Sequence variants of a nanobody designed against holo-[acyl-carrier-protein] synthase

The target is holo-[acyl-carrier-protein] synthase from Gammaproteobacteria.

Target sequence: MIIGIGVDIAETARFEKLIAKYGVRFARRILTDDELAEFDRRKQSRVFLATRFAAKEAVAKALGTGIGVQLGFHSIQIDNDKQGKPLLRFLGSANDLLSRLEIKNALLSLSDEKHYVVAMVVLES

Starting nanobody (the binder), numbered sequentially rather than by an antibody scheme: QLQLVESGGGLVQAGGSMRLSCAASRNIENFLLGWHRQAPGKQRELVAKILGYRTRFADSVKGRFTISRDNTKNTVYLQMNSLKVEDTAVYYCAAQERGTVKPYWGQGTQVTVSS

The two are predicted to dock like this:
């Protein structure tokens, strides 16, 4: 039933520094177009960027693949409702990968503090 | 397990309005719901989506289209106003349950906007 678990913790100050150094160009490497629009609405929040990074890294860890050819940052998107509940979406080649591995469910939990964010992903068949 | 049936499509004159409906076979309250469209020779594209109260729209339809749902009828709607010939496409309803990886898709309904 459970075929993979991934957890990632990320320090928010790292993302503040990277945004300061590289601007929106850095965020664009991690975020989909939908996520970039939300990032801008949130005044380029370092916590928002850190949570998306951590969530996508947690997916990659759960799959055992790392971020790369079959699973890129832009092939994973996190949507949130008004209450902040996250939903994972898989785009492009990530759909094909998950289908080949017969993964039917991808559960995401997020937690954040001033200095850190944590993402956990559970994959089920 | 979840069936989606679109209705309300057809022929409409440019500048007109049309309302699409998508009936779901069970409760959709906790689903990410959306409408996509595919014009001839083009890839399917997102038109609008709704999760909880949060909505998003493609830039090409902002201000002209609205999306809503009625959980008591298990139905999602796309209201299309100020229609243009470029809105001509097959419109598909999509629903993704939280925690799943694949959305469910409807069969599609044709919308044709004549000049």
């Amino acid at each position: 039933m459970i075929i993979g678990i991934g957890v990632d913790i990320a320090e928010t100050a790292r993302f503040e520094k990277l945004i300061a150094k590289y601007g929106v160009r850095f965020a664009r490497r991690i975020l989909t177009d939908d996520e970039l629009a939300e990032f801008d609405r949130r005044k380029q929040s370092r916590v928002f960027l850190a949570t998306r990074f951590a969530a996508k890294e947690a997916v990659a860890k759960a799959l055992g693949t790392g971020i790369g050819v079959q699973l890129g940052f832009h092939s994973i998107q996190i949507d949130n409702d008004k209450q902040g509940k996250p939903l994972l979406r898989f785009l492009g080649s990530a759909n094909d990968l998950l289908s080949r591995l017969e993964i039917k469910n991808a559960l995401l939990s997020l937690s954040d503090e001033k200095h850190y964010v944590v993402a956990m992903v559970v994959l089920e068949s | 397990q979840l069936q989606l049936v679109e209705s309300g499509g057809g022929l409409v004159q440019a500048g007109g309005s049309m309302r699409l409906s998508c009936a779901a076979s069970r409760n959709i309250e906790n689903f990410l719901l959306g409408w996509h469209r595919q014009a001839p020779g083009k890839q399917r594209e997102l038109v609008a989506k709704i999760l909880g109260y949060r909505t998003r729209f493609a830039d090409s339809v902002k201000g002209r289209f609205t999306i809503s749902r009625d959980n008591t009828k298990n139905t999602v709607y796309l209201q299309m106003n100020s229609l243009k010939v470029e809105d001509t496409a097959v419109y598909y309803c999509a629903a993704q349950e939280r925690g799943t990886v694949k959305p469910y898709w409807g069969q599609g309904t044709q919308v044709t906007v004549s000049s």

All structures and binding effects described here are computed predictions, and none is an experimental measurement.

The mutation R98→V, in CDR3, is predicted to make the nanobody bind the target far worse. Binder R98 forms a salt bridge with target D81 and rests against target K85, both in strands. Valine is short and uncharged and cannot make that bridge, but the mutant has no reliably modelled complex, so the cause of the loss is uncertain. The starting design remains the parent sequence.

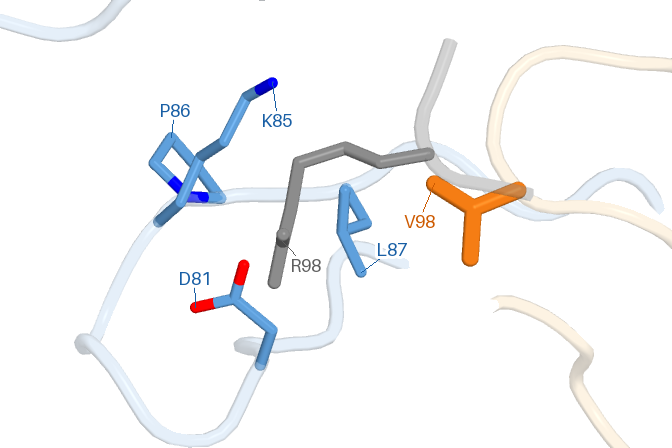
Binder R98→V, with the old side chain in gray, the new one in orange, and target D81, K85, P86 and L87 in blue. Throughout, dashed lines are the polar contacts of just the one model drawn; the discussion ignores those that don't recur across predictions.

For T100→K, also in CDR3, the computed verdict is improved binding. Binder T100 only grazes target L88, K104 and N105, whereas the lysine forms a hydrogen bond with N105. Its greater length probably brings a donor within reach of this strand residue. The mutant becomes the parent sequence.

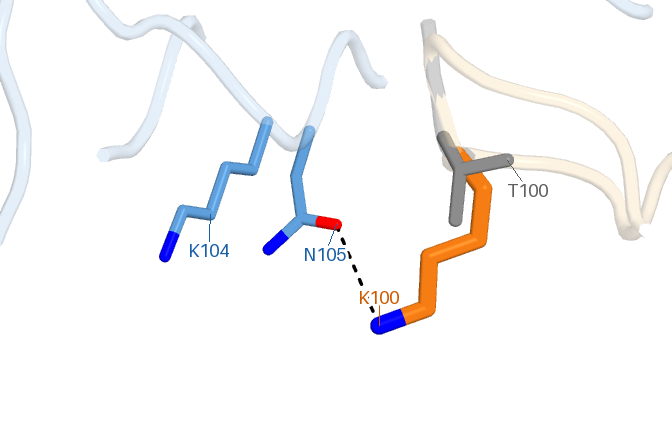
Binder T100→K beside target K104 and N105.

R98→E seems to diminish predicted affinity greatly. In the parent sequence, binder R98 pairs with target D81, lies against K85 and donates a hydrogen bond to the backbone of P86. The mutant cannot be placed on the target with confidence. Glutamate lacks the donor groups of arginine and would bring a negative charge toward target D81, which may compound the loss of the arginine contacts.

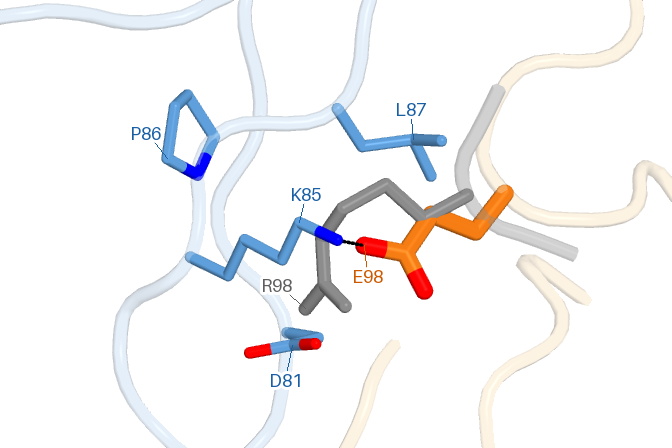
Binder R98→E with target D81, K85, P86 and L87.

The sequence containing E29→P is predicted to bind about as tightly as the parent sequence. Neither residue at this CDR1 position keeps a lasting contact with the target, which probably explains the tolerance. Elsewhere, binder Q96 loses a hydrogen bond to target R89 at no evident cost. The mutation is not carried forward.

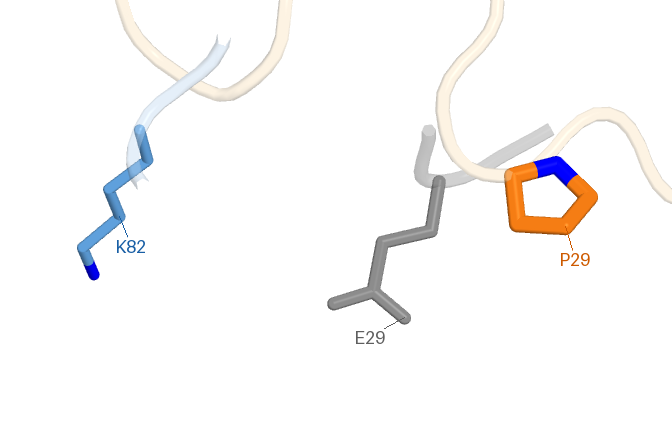
Binder E29→P with target K82.

G99→Y, in CDR3, makes the nanobody bind worse in the model. The backbone hydrogen bond between binder G99 and target A106 survives, and the tyrosine adds a hydrogen bond to target K85 and packing against L107. Binder Q96 and R98 gain contact with target R89 and L87, respectively, while binder L32 leaves L87 and binder K49 moves away from the like-charged R89. Accommodating the ring may cost more than the new contacts return, although the contacts alone do not settle this. Glycine is retained.

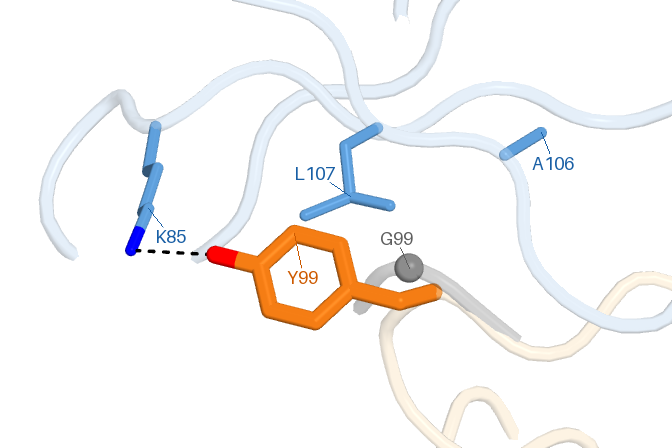
Binder G99→Y with target K85, A106 and L107.

The predicted verdict on R98→I is essentially unchanged binding. Isoleucine gives up the salt bridge to target D81 and the hydrogen bond to P86, and sits against target K85 and L87. In addition, binder Q96 gains a hydrogen bond to the backbone of target L88, and binder V101 gains contact with target A106. These gains may offset the lost polar contacts, but they do not explain why the chemically similar valine fares so differently. The parent sequence keeps R98.

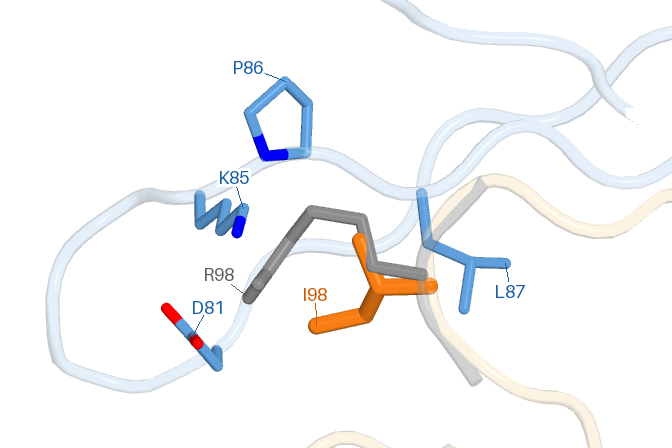
Binder R98→I with target D81, K85, P86 and L87.

R98→T appears to reduce modelled affinity sharply, and no dependable binding arrangement emerges. Threonine can form hydrogen bonds, but it is probably too short to reproduce the arginine contacts with target D81, K85 and P86. It branches at the β-carbon as isoleucine does, so that shape alone is evidently insufficient.

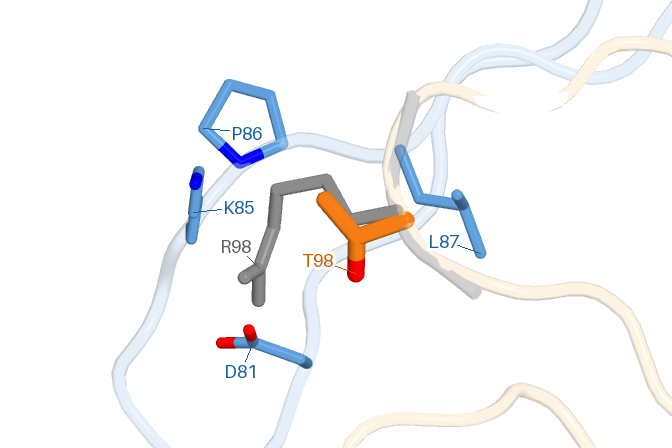
Binder R98→T near target D81, K85, P86 and L87.

The sequence containing G99→D is expected to bind with roughly unchanged tightness. Aspartate preserves the backbone hydrogen bond with target A106 and adds contact with target L107. The neighboring contacts shift as they do with tyrosine, and binder K49 also loses its salt bridge to target D79. Gains and losses appear to balance, showing that the position can accept a side chain. The mutation is not kept.

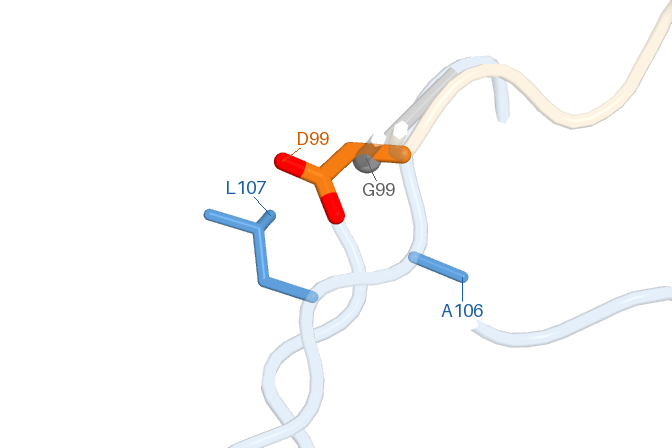
Binder G99→D with target A106 and L107.

L51→K, in CDR2, is predicted to make the nanobody a far worse binder. Binder L51 lies against the target strand formed by D79, N80 and D81, and the mutant yields no trustworthy complex. Lysine might seem suited to these aspartates, but D79 and D81 already pair with binder K49 and R98. The mutation plausibly removes useful nonpolar packing while crowding another positive charge into the site.

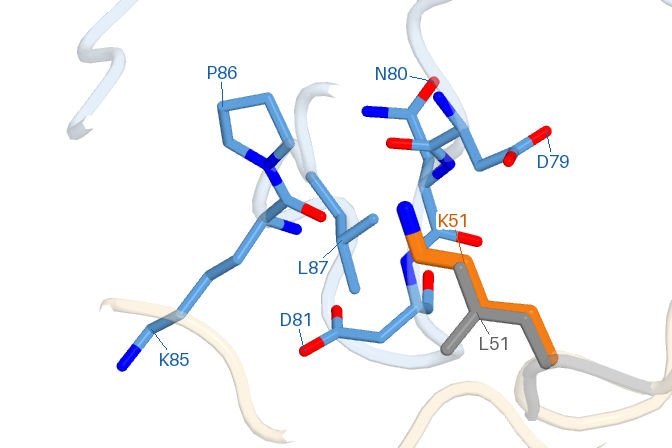
Binder L51→K laid onto the pose of the parent sequence, with target D79, N80, D81, K85, P86 and L87.

For G99→I, the computed verdict is greatly reduced binding. Binder G99 pairs with the backbone of target A106, whereas the position of the mutant on the target is left uncertain. Isoleucine, unlike aspartate or tyrosine, branches directly beside the main chain, and bulk there may prevent the two backbones from approaching closely.

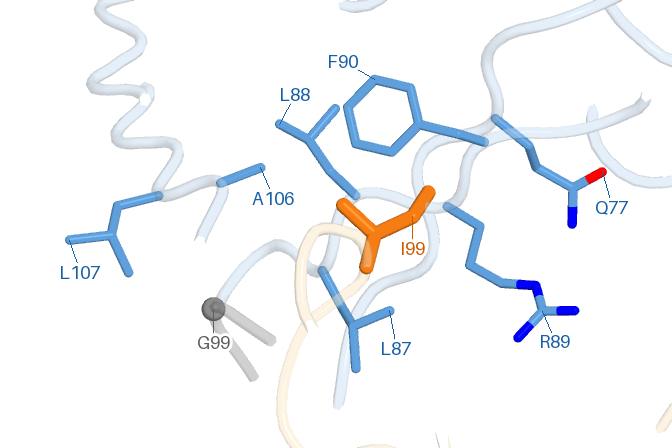
Binder G99→I laid onto the pose of the parent sequence, with target Q77, L87, L88, R89, F90, A106 and L107.

R56→W, in CDR2, seems to leave predicted affinity intact. Both side chains rest against D34 in a target helix, suggesting that this contact does not require a positive charge. Binder Q96 meanwhile exchanges its hydrogen bond to target R89 for one to the backbone of L88. The parent sequence keeps R56.

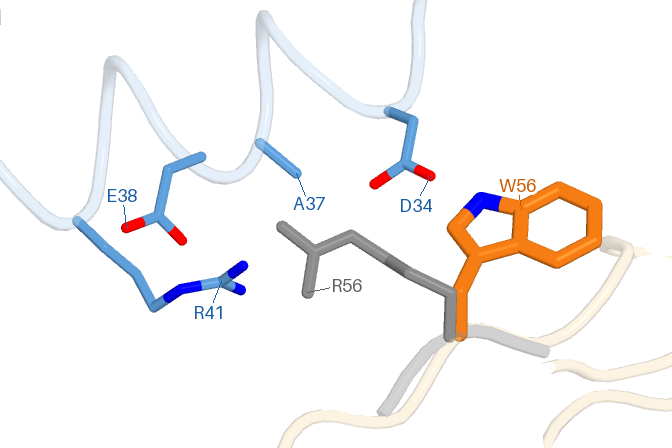
Binder R56→W with target D34, A37, E38 and R41.

The sequence containing R98→K is predicted to bind much more loosely, with no well-defined complex. Lysine keeps the positive charge but replaces the flat guanidinium group with a single amine. It may be unable to engage target D81 and the backbone of P86 together, as arginine does. Charge alone therefore appears insufficient here.

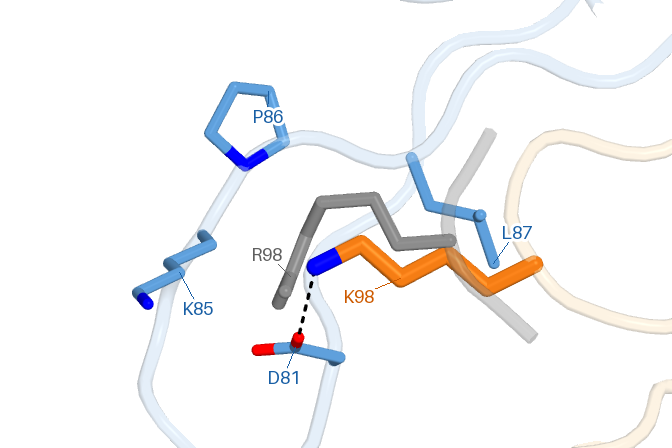
Binder R98→K beside target D81, K85, P86 and L87.

R98→Y makes the nanobody bind far worse in the model, which finds no convincing placement for it. Tyrosine offers size and a hydroxyl donor, but it cannot form the salt bridge to target D81. Its rigid ring may also fit poorly where the flexible arginine runs past target K85 and P86.

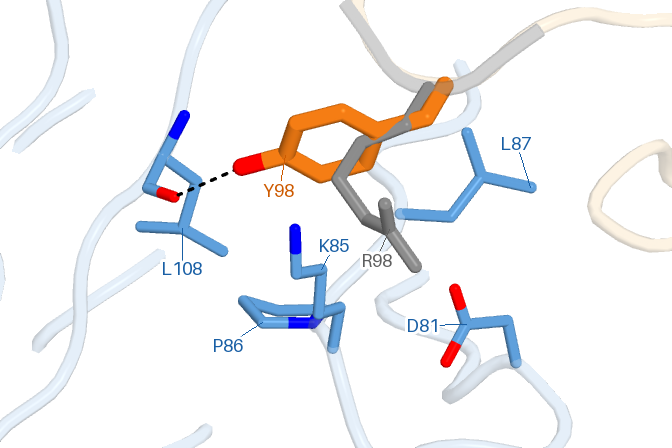
Binder R98→Y with target D81, K85, P86, L87 and L108.

The predicted verdict on P103→T, in CDR3, is improved binding. Neither residue makes a persistent contact with the target. Elsewhere, binder R54 gains contact with target D81, binder R56 shifts its packing from target D34 to R41, and binder framework residue K62 approaches the like-charged R41. These changes do not clearly explain the gain, though removing the backbone constraint of proline may let the loop settle more favorably. The mutant, carrying T100→K + P103→T, becomes the parent sequence.

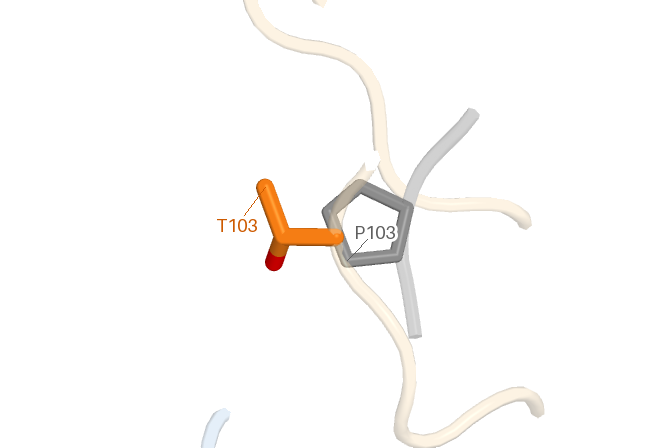
Binder P103→T, with no target residue near enough to be drawn.

In this new parent sequence, R98→I seems to diminish predicted affinity severely. Binder R98 here forms the salt bridge with target D81, donates hydrogen bonds to the backbones of K85 and P86, and lies against L87 and the like-charged K85. The mutant has no reliable bound structure. The same mutation is neutral before P103→T is introduced, so tolerance of isoleucine appears to depend on the rest of the loop.

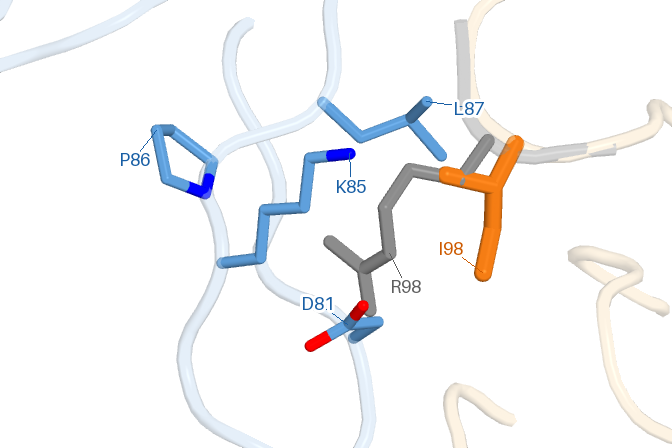
Binder R98→I in the T100→K + P103→T background, with target D81, K85, P86 and L87.

The sequence containing Y53→D, in CDR2, is predicted to bind more tightly. Both tyrosine and aspartate rest against K82 in a target loop, and binder R54 loses its contact with target D81. A negative side chain beside the lysine may be electrostatically favorable, although no salt bridge is modelled. The mutation is carried forward.

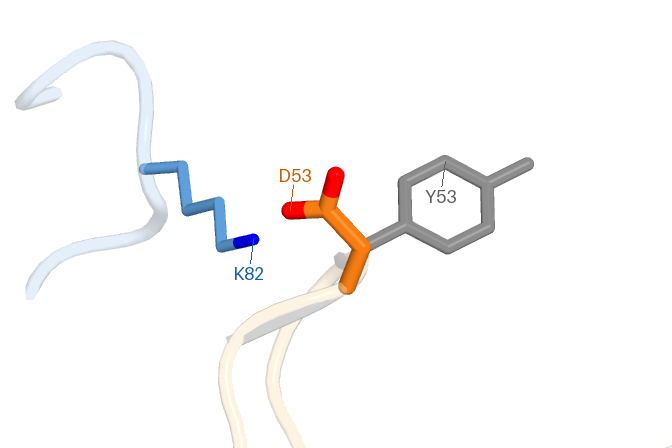
Binder Y53→D beside target K82.

The best design in the series carries Y53→D + T100→K + P103→T. It is predicted to bind far better than the starting design, and its interface is modelled with confidence.

Final nanobody sequence: QLQLVESGGGLVQAGGSMRLSCAASRNIENFLLGWHRQAPGKQRELVAKILGDRTRFADSVKGRFTISRDNTKNTVYLQMNSLKVEDTAVYYCAAQERGKVKTYWGQGTQVTVSS

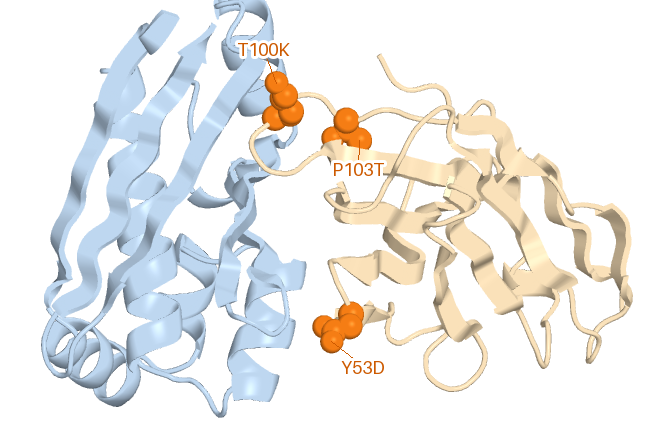
The whole final complex, with the target in pale blue, the binder in pale orange, and the side chains that differ from the start as orange spheres.

Overall, the predictions favor a binder whose CDR3 lies closely along the target strands. Arginine is preferred at binder position 98, where it pairs with target D81 and bonds to the backbones of K85 and P86. Position 99 favors glycine or aspartate against the backbone of target A106, and lysine at position 100 reaches target N105. In CDR2, the predictions favor a nonpolar leucine at position 51 against target D79 to D81, and aspartate at position 53 beside target K82. Away from direct contact, threonine is preferred to proline at binder position 103.

Other modelled contacts support the interface but are not tested by mutation. Binder V101 sits against a largely hydrophobic patch that includes target F90, L98 and I103, and binder L32 covers target L87 and R89. Binder Q96 forms hydrogen bonds with target R89 and the backbone of L88. Among the charged pairs, binder K49 meets target D34 and D79, and binder R54 meets target E38.

The predictions tolerate proline at binder position 29 and tryptophan at position 56, without benefit. They disfavor lysine at position 51, a bulky or β-branched side chain at position 99, and replacement of R98, where even lysine is costly and isoleucine is tolerated in only one of two backgrounds.